The target is a MerR family transcriptional regulator from the Terrabacteria group.

Target sequence: MKTVNEVSKIAGISIRTLQYYDKIGLLKPSAYSESGYRLYGDEDLKVLQSILLFKALEFPLKEIKEIITSKHYSRNLKLKDKV

Starting nanobody, numbered sequentially along the chain: QVQLVESGGGSVQAGGSLRLSCAASGVLSSFNEIGWFRQAPGKQREFVAAINTVFDSTYYADSVKGRFTITRDNAKNTMYLQMDSLKPEDTAVYYCNAFLILRGGGSDDYWGQGTQVTVSS

Modelled complex:
Amino acid sequence: MKTVNEVSKIAGISIRTLQYYDKIGLLKPSAYSESGYRLYGDEDLKVLQSILLFKALEFPLKEIKEIITSKHYSRNLKLKDKV
Amino acid sequence: QVQLVESGGGSVQAGGSLRLSCAASGVLSSFNEIGWFRQAPGKQREFVAAINTVFDSTYYADSVKGRFTITRDNAKNTMYLQMDSLKPEDTAVYYCNAFLILRGGGSDDYWGQGTQVTVSS
């Protein structure tokens, strides 16, 4: 498990960006520390890498959220349709 | 390149109201989040309210919920903070803020110069 600060350093994004992604339901932490800090697991980091890839490809955040959170479609099908 | 300018601060009695304005030189809808922070003397800057421009949702600090309302007017490129039922503990310098996530995953924060709000008991 990694803290929001560790993820920020690894991914090269601000802590505020990670908090924003949690706030809008794009990437939620898997757990919280005893003091209430956000904790991210390996699966969360894979989701983050996908978000950053879609951002680099200039996908709108609404579309990225649809891809990442879709219950009826795989992430790979959405990516193929946009790429 | 973005400039934010607050106005509408001043002194009011407890229970009174003020409306703050933030005019932007950049397009407000192009930011991911726009909002207000405040800083009381001797305290850290704290979150007050924000609009998520992507999903059009609003967020408030617990201390201001039900008393403050954040809105925007895209035509005037301005956001507003309506502050009702003001308390002495709302006394602070209020800053407007615009937050942008860059294409590569980086981010920028833009801040106004601040406007003083003073609430007398």

Every structure and every effect on binding here is computed, not measured.

For this binder, T53N with F99L is predicted to hinder binding. T53, in CDR2, has no steady contact, while F99, in CDR3, lies against target R16, T17 and Y20. The candidate cannot be placed reliably on the target. Leucine may cover that patch less well than a ring does, but the two mutations are not separated.

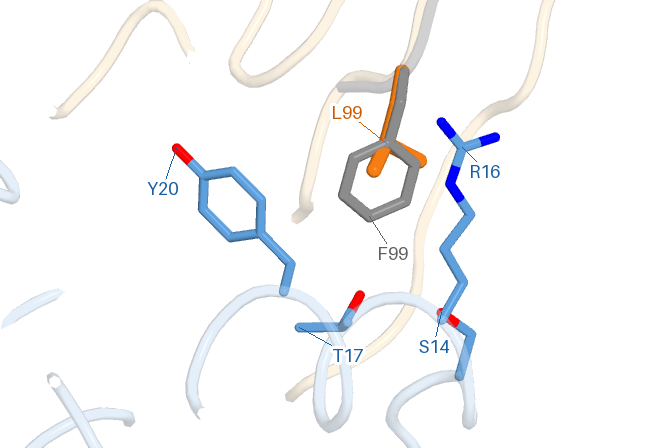
F99L overlaid on the earlier pose by target S14, R16, T17 and Y20, with the old side chain gray, the new one orange and target residues blue. Dashes in these pictures mark polar contacts in a single prediction; some don't hold up in repeat predictions, and the text doesn't count them.

The way I see it, N52D with I101V is a predicted gain. In CDR2, D52 keeps the hydrogen bond to target Y20 and shifts its packing from that ring to target I24. In CDR3, the smaller V101 holds target T17 and Y20 but leaves Y21, and binder R103 gains a hydrogen bond to the backbone of target A56. Perhaps the loop settles differently around valine. Both mutations enter the running best.

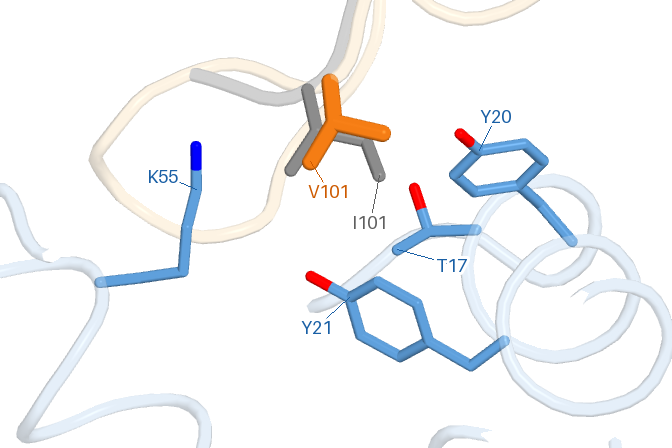
I101V beside target T17, Y20, Y21 and K55.

Let's talk about N32F with D52E. The pair is predicted to hurt binding badly. In the running best, both positions hydrogen-bond to target Y20, N32 of CDR1 through a backbone contact. The candidate has no dependable pose, so I can only suggest that larger side chains crowd this tyrosine.

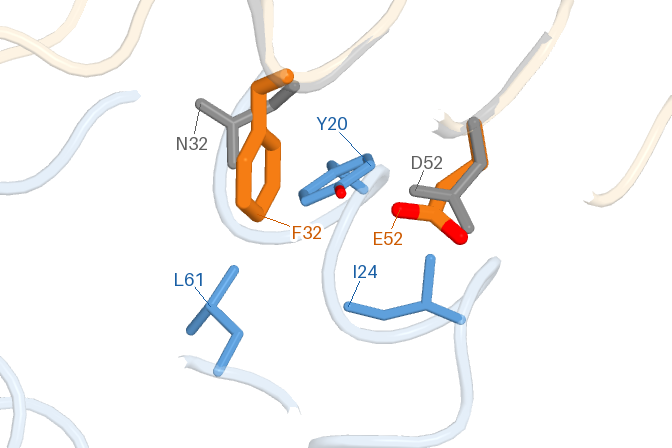
N32F and D52E overlaid on the earlier pose, with target Y20, I24 and L61.

For this binder, E33D with S107N is expected to hinder binding severely. E33, in CDR1, forms salt bridges with target R16 and K23, and S107, in CDR3, hydrogen-bonds to target S14. No trustworthy pose remains. Aspartate keeps the charge with less reach, and asparagine is bulkier than serine, so either could spoil a distance-sensitive contact.

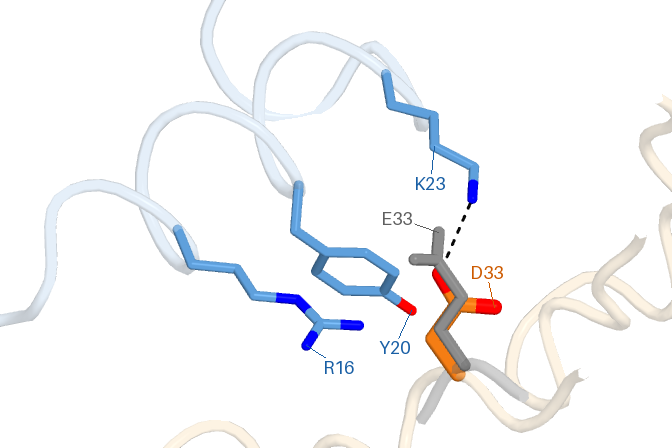
E33D beside target R16, Y20 and K23.

The way I see it, F99Y with G105S is a large predicted loss. F99 rests on target R16 and Y20, while G105, in CDR3, only grazes target I13, S14, T17 and L52. The candidate's placement is uncertain. The new hydroxyl at 99 may lack a partner, or the loop may need glycine's flexibility.

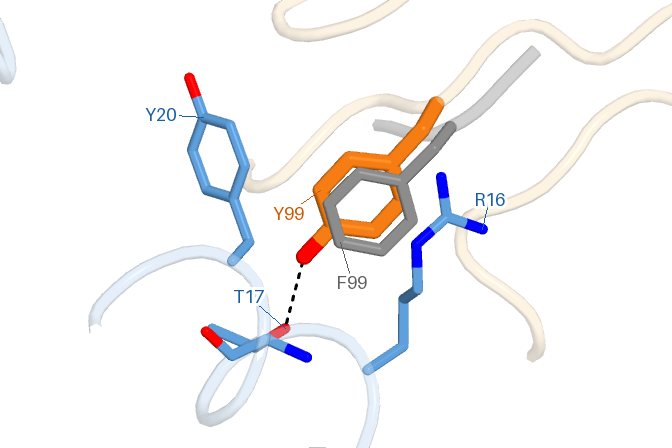
F99Y beside target R16, T17 and Y20.

Let's talk about N32R with E33W. Predicted binding falls sharply. The original residues engage target Y20, R16 and K23, and the candidate finds no convincing pose. Removing an acid and adding a positive charge near basic target residues plausibly works against it, as could the extra bulk.

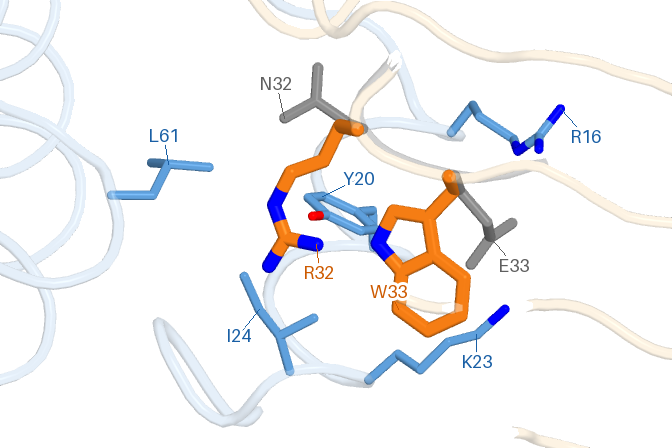
N32R and E33W overlaid on the earlier pose, with target R16, Y20, K23, I24 and L61.

For this binder, N32D with F99W is about neutral in the prediction. D32 meets target Y20 just as asparagine does, and W99 adds target T17 to R16 and Y20. Elsewhere, binder D52 gains packing with target Y20, V101 trades that tyrosine for target K55, and S107 loses its bond to target S14. These shifts may cancel, and the running best stays.

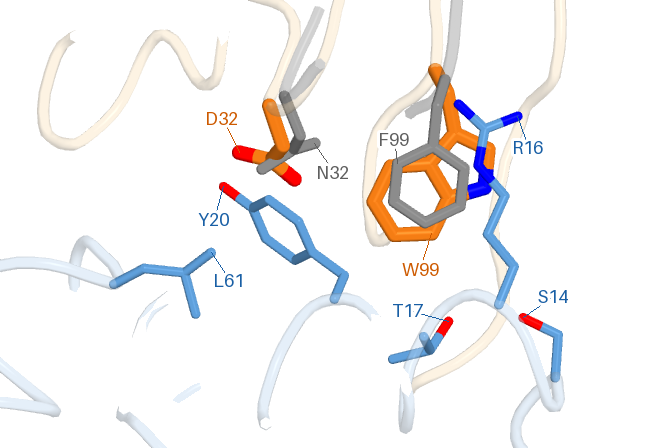
F99W and N32D with target S14, R16, T17, Y20 and L61.

The way I see it, D52V, F99L and R103L together are a heavy predicted loss. They remove a hydrogen-bond partner for target Y20, the ring against target R16 and Y20, and the arginine that pairs with target E58 and bonds to A56. With no reliable pose and so much changed, I cannot single out a cause.

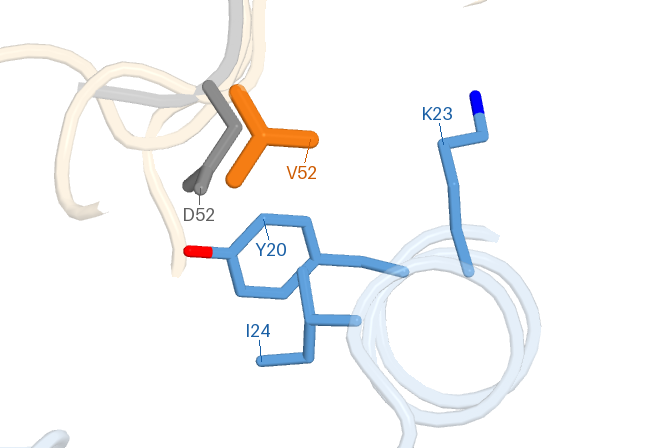
D52V beside target Y20, K23 and I24.

Let's talk about G104N with G106L. This CDR3 pair is predicted to help binding. Position 104 stays peripheral, with asparagine brushing target G12 and I13. G106 only skims target T17, whereas L106 lies against target I13. That hydrophobic contact is a plausible source of the gain, though neither mutation is tested alone. Both are carried forward.

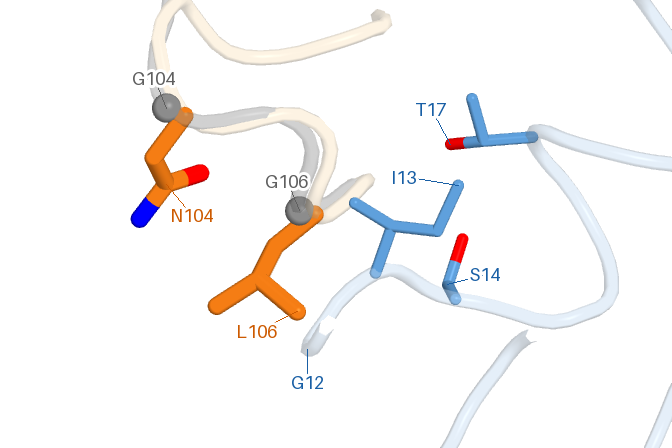
G106L and G104N with target G12, I13, S14 and T17.

For this binder, Y59L, L102E and G105L together strongly hinder predicted binding. Position 59, in CDR2, still meets target K23, and 102, in CDR3, still hardly reaches target K55. In the running best, however, G105 makes backbone hydrogen bonds with target S14 and T17, and L105 gives them up to touch target L52. Binder N32 and R103 lose hydrogen bonds too, although N97 gains one to target R16. I suspect a side chain at 105 prevents the loop's close approach.

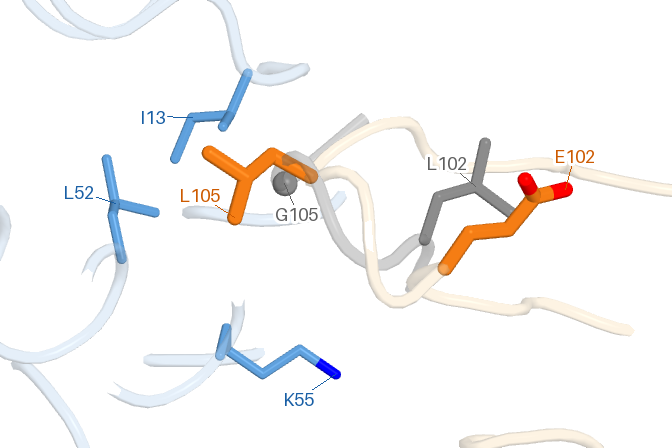
G105L and L102E with target I13, L52 and K55.

The way I see it, V54Y, F99Y and L102F amount to a large predicted loss. V54, in CDR2, sits against target L61 and K62, F99 against target R16 and Y20, and L102 at the fringe. All grow larger, and the pose becomes unreliable. Tyrosine at 99 again accompanies a poor result, though again with other mutations.

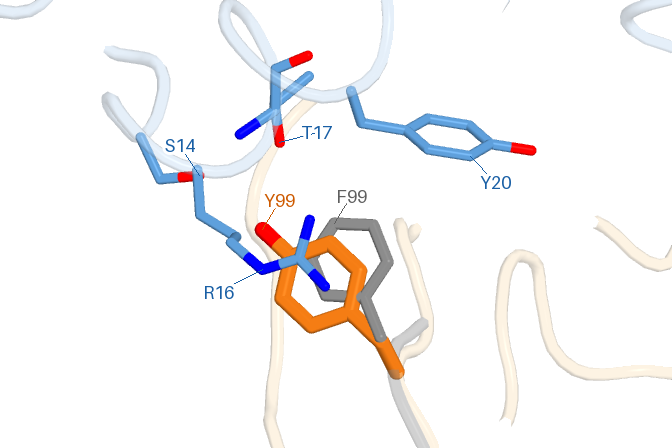
F99Y overlaid on the earlier pose, with target S14, R16, T17 and Y20.

Let's talk about F55G with F99W. The pair is expected to hurt binding greatly. F55, in CDR2, covers target I24, K62 and K65, while glycine holds no steady contact. W99 again adds target T17, but binder G105 loses its backbone bonds. Since tryptophan was tolerated earlier, I suspect the missing side chain at 55, although W99 might also clash with the revised CDR3.

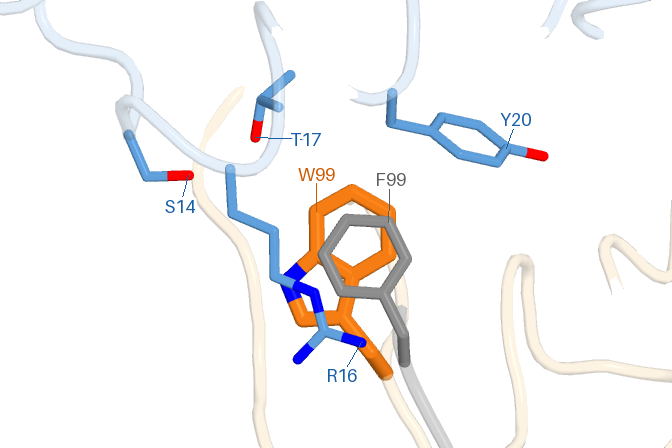
F99W beside target S14, R16, T17 and Y20.

For this binder, S30R with N32D is roughly neutral for predicted binding. Position 30, in CDR1, has no lasting target contact as either residue, and D32 preserves the contacts with target Y20. Binder V101 picks up target Y21 without evident benefit, and neither mutation is kept.

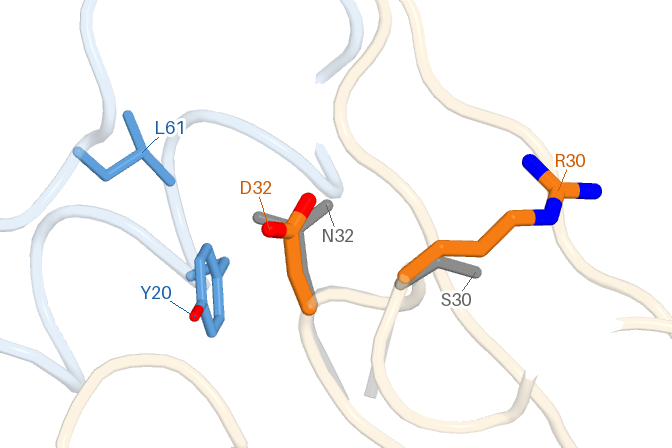
N32D and S30R with target Y20 and L61.

The way I see it, N32D, V54N and F55L together are a predicted gain. N54 stays against target L61 and adds hydrogen bonds that valine's side chain cannot make, to target Y20 and the backbone of K62. L55 keeps only target I24, while binder D56 gains a salt bridge to target K62 and E33 loses its bridge to target R16. N32D has appeared in neutral candidates, so the CDR2 pair is the likelier source. All three join the running best.

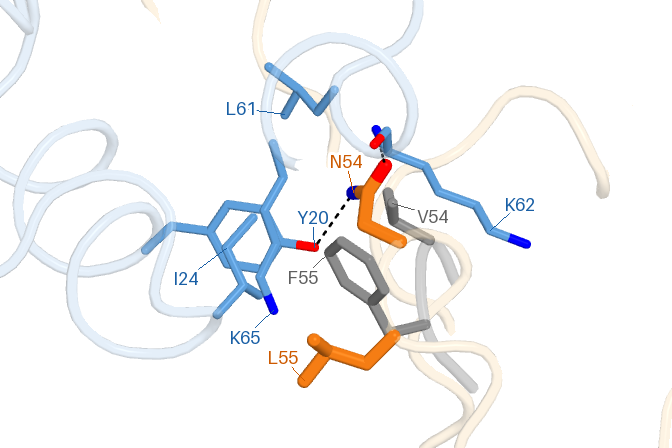
V54N and F55L with target Y20, I24, L61, K62 and K65.

Let's talk about D52E with G105K. Modelled binding suffers badly. D52 bonds to and rests against target Y20, G105 bonds to target S14 and T17, and the candidate has no credible pose. Both sites seem short of room, and earlier candidates that enlarged either one also fared poorly.

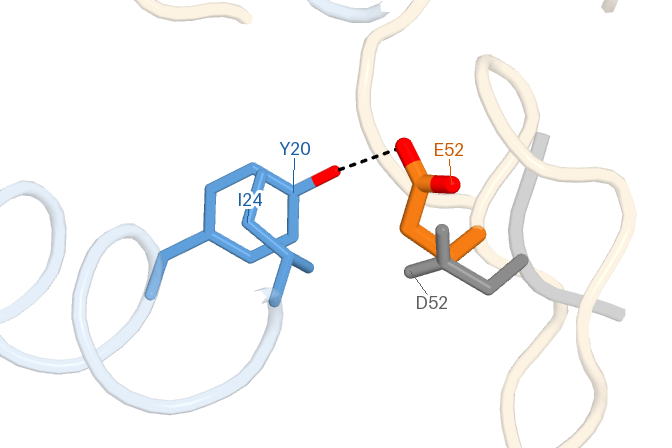
D52E beside target Y20 and I24.

For this binder, N54A with R103L is predicted to hinder binding. A54 still touches target L61 but loses the hydrogen bonds to Y20 and K62. L103 lies against target K55 and E58, without the salt bridge to E58 or the bond to A56. Binder D56 also loses its salt bridge, while E33 regains target R16. Nonpolar contact apparently does not replace these polar links.

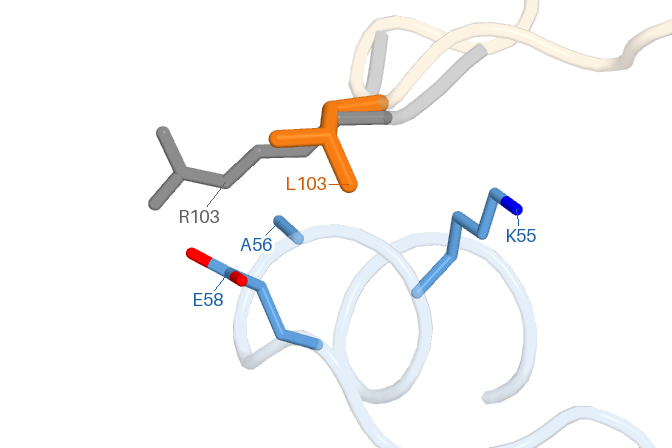
R103L beside target K55, A56 and E58.

The way I see it, V101I with N104K is a major predicted loss. V101 now nestles among target T17, Y20, Y21, K55 and L61, with a backbone hydrogen bond to K55. Isoleucine keeps only T17, Y20 and Y21, and K104 merely brushes target G12. Binder R103 and D56 also lose contacts, though E33 gains some. The larger residue at 101 may displace the loop, but the added positive charge could matter too.

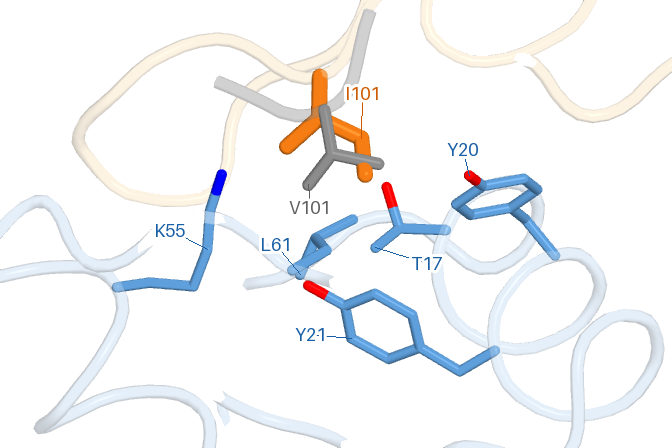
V101I beside target T17, Y20, Y21, K55 and L61.

Let's talk about D52N, G105H and D109R. They are predicted to hurt binding severely, and the nanobody adopts a different pose. N52 leaves target Y20 and grazes L53, while H105 leaves target S14 and T17 and grazes K9 and I10. In CDR3, D109's salt bridge to target R16 gives way to R109 contacting target A56. The starting design accommodates N52, so I suspect the bulk at 105 or the reversed charge at 109.

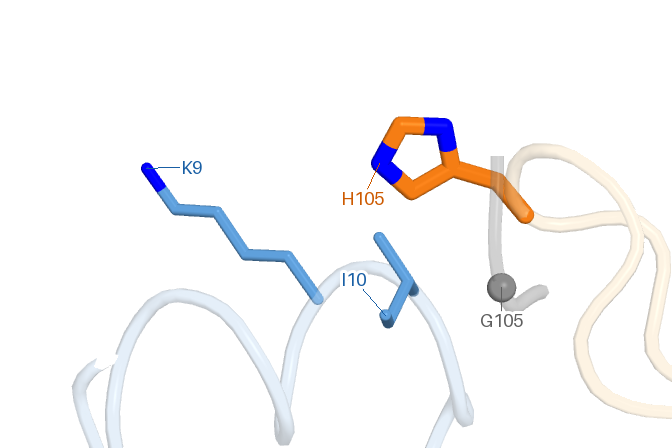
G105H with target K9 and I10, the old binder overlaid on the new pose.

The best design overall carries N32D, N52D, V54N, F55L, I101V, G104N and G106L. Its predicted binding is far better than the starting design's, with moderate confidence in the interface.

Final sequence: QVQLVESGGGSVQAGGSLRLSCAASGVLSSFDEIGWFRQAPGKQREFVAAIDTNLDSTYYADSVKGRFTITRDNAKNTMYLQMDSLKPEDTAVYYCNAFLVLRNGLSDDYWGQGTQVTVSS

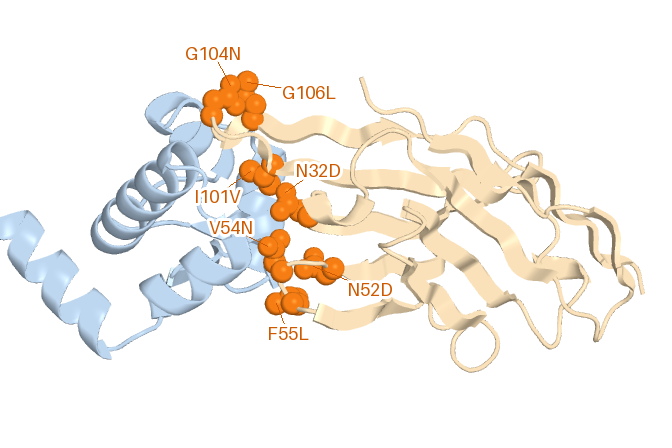
The final complex, with the target pale blue, the binder pale orange and side chains that differ from the start as orange spheres.

So what does this target want? The predictions favor surrounding target Y20 with compact polar residues, binder D32 or N32, D52 and N54, alongside F99 and V101. They favor binder acids facing the target's basic residues, E33 to K23, D56 to K62 and D109 to R16, and binder R103 opposite target E58. Leucines at binder 55 and 106 suit target I24 and I13, while binder G105 and S107 hold the stretch around target S14.

Most mutations come in groups, so the cautions are inferences. The predictions argue against bulky residues at 32, glutamate or valine at 52, leucine or tyrosine at 99, and any side chain at 105. They also discourage reducing 55 to glycine, enlarging V101, or giving up the charge and reach of E33, R103 and D109.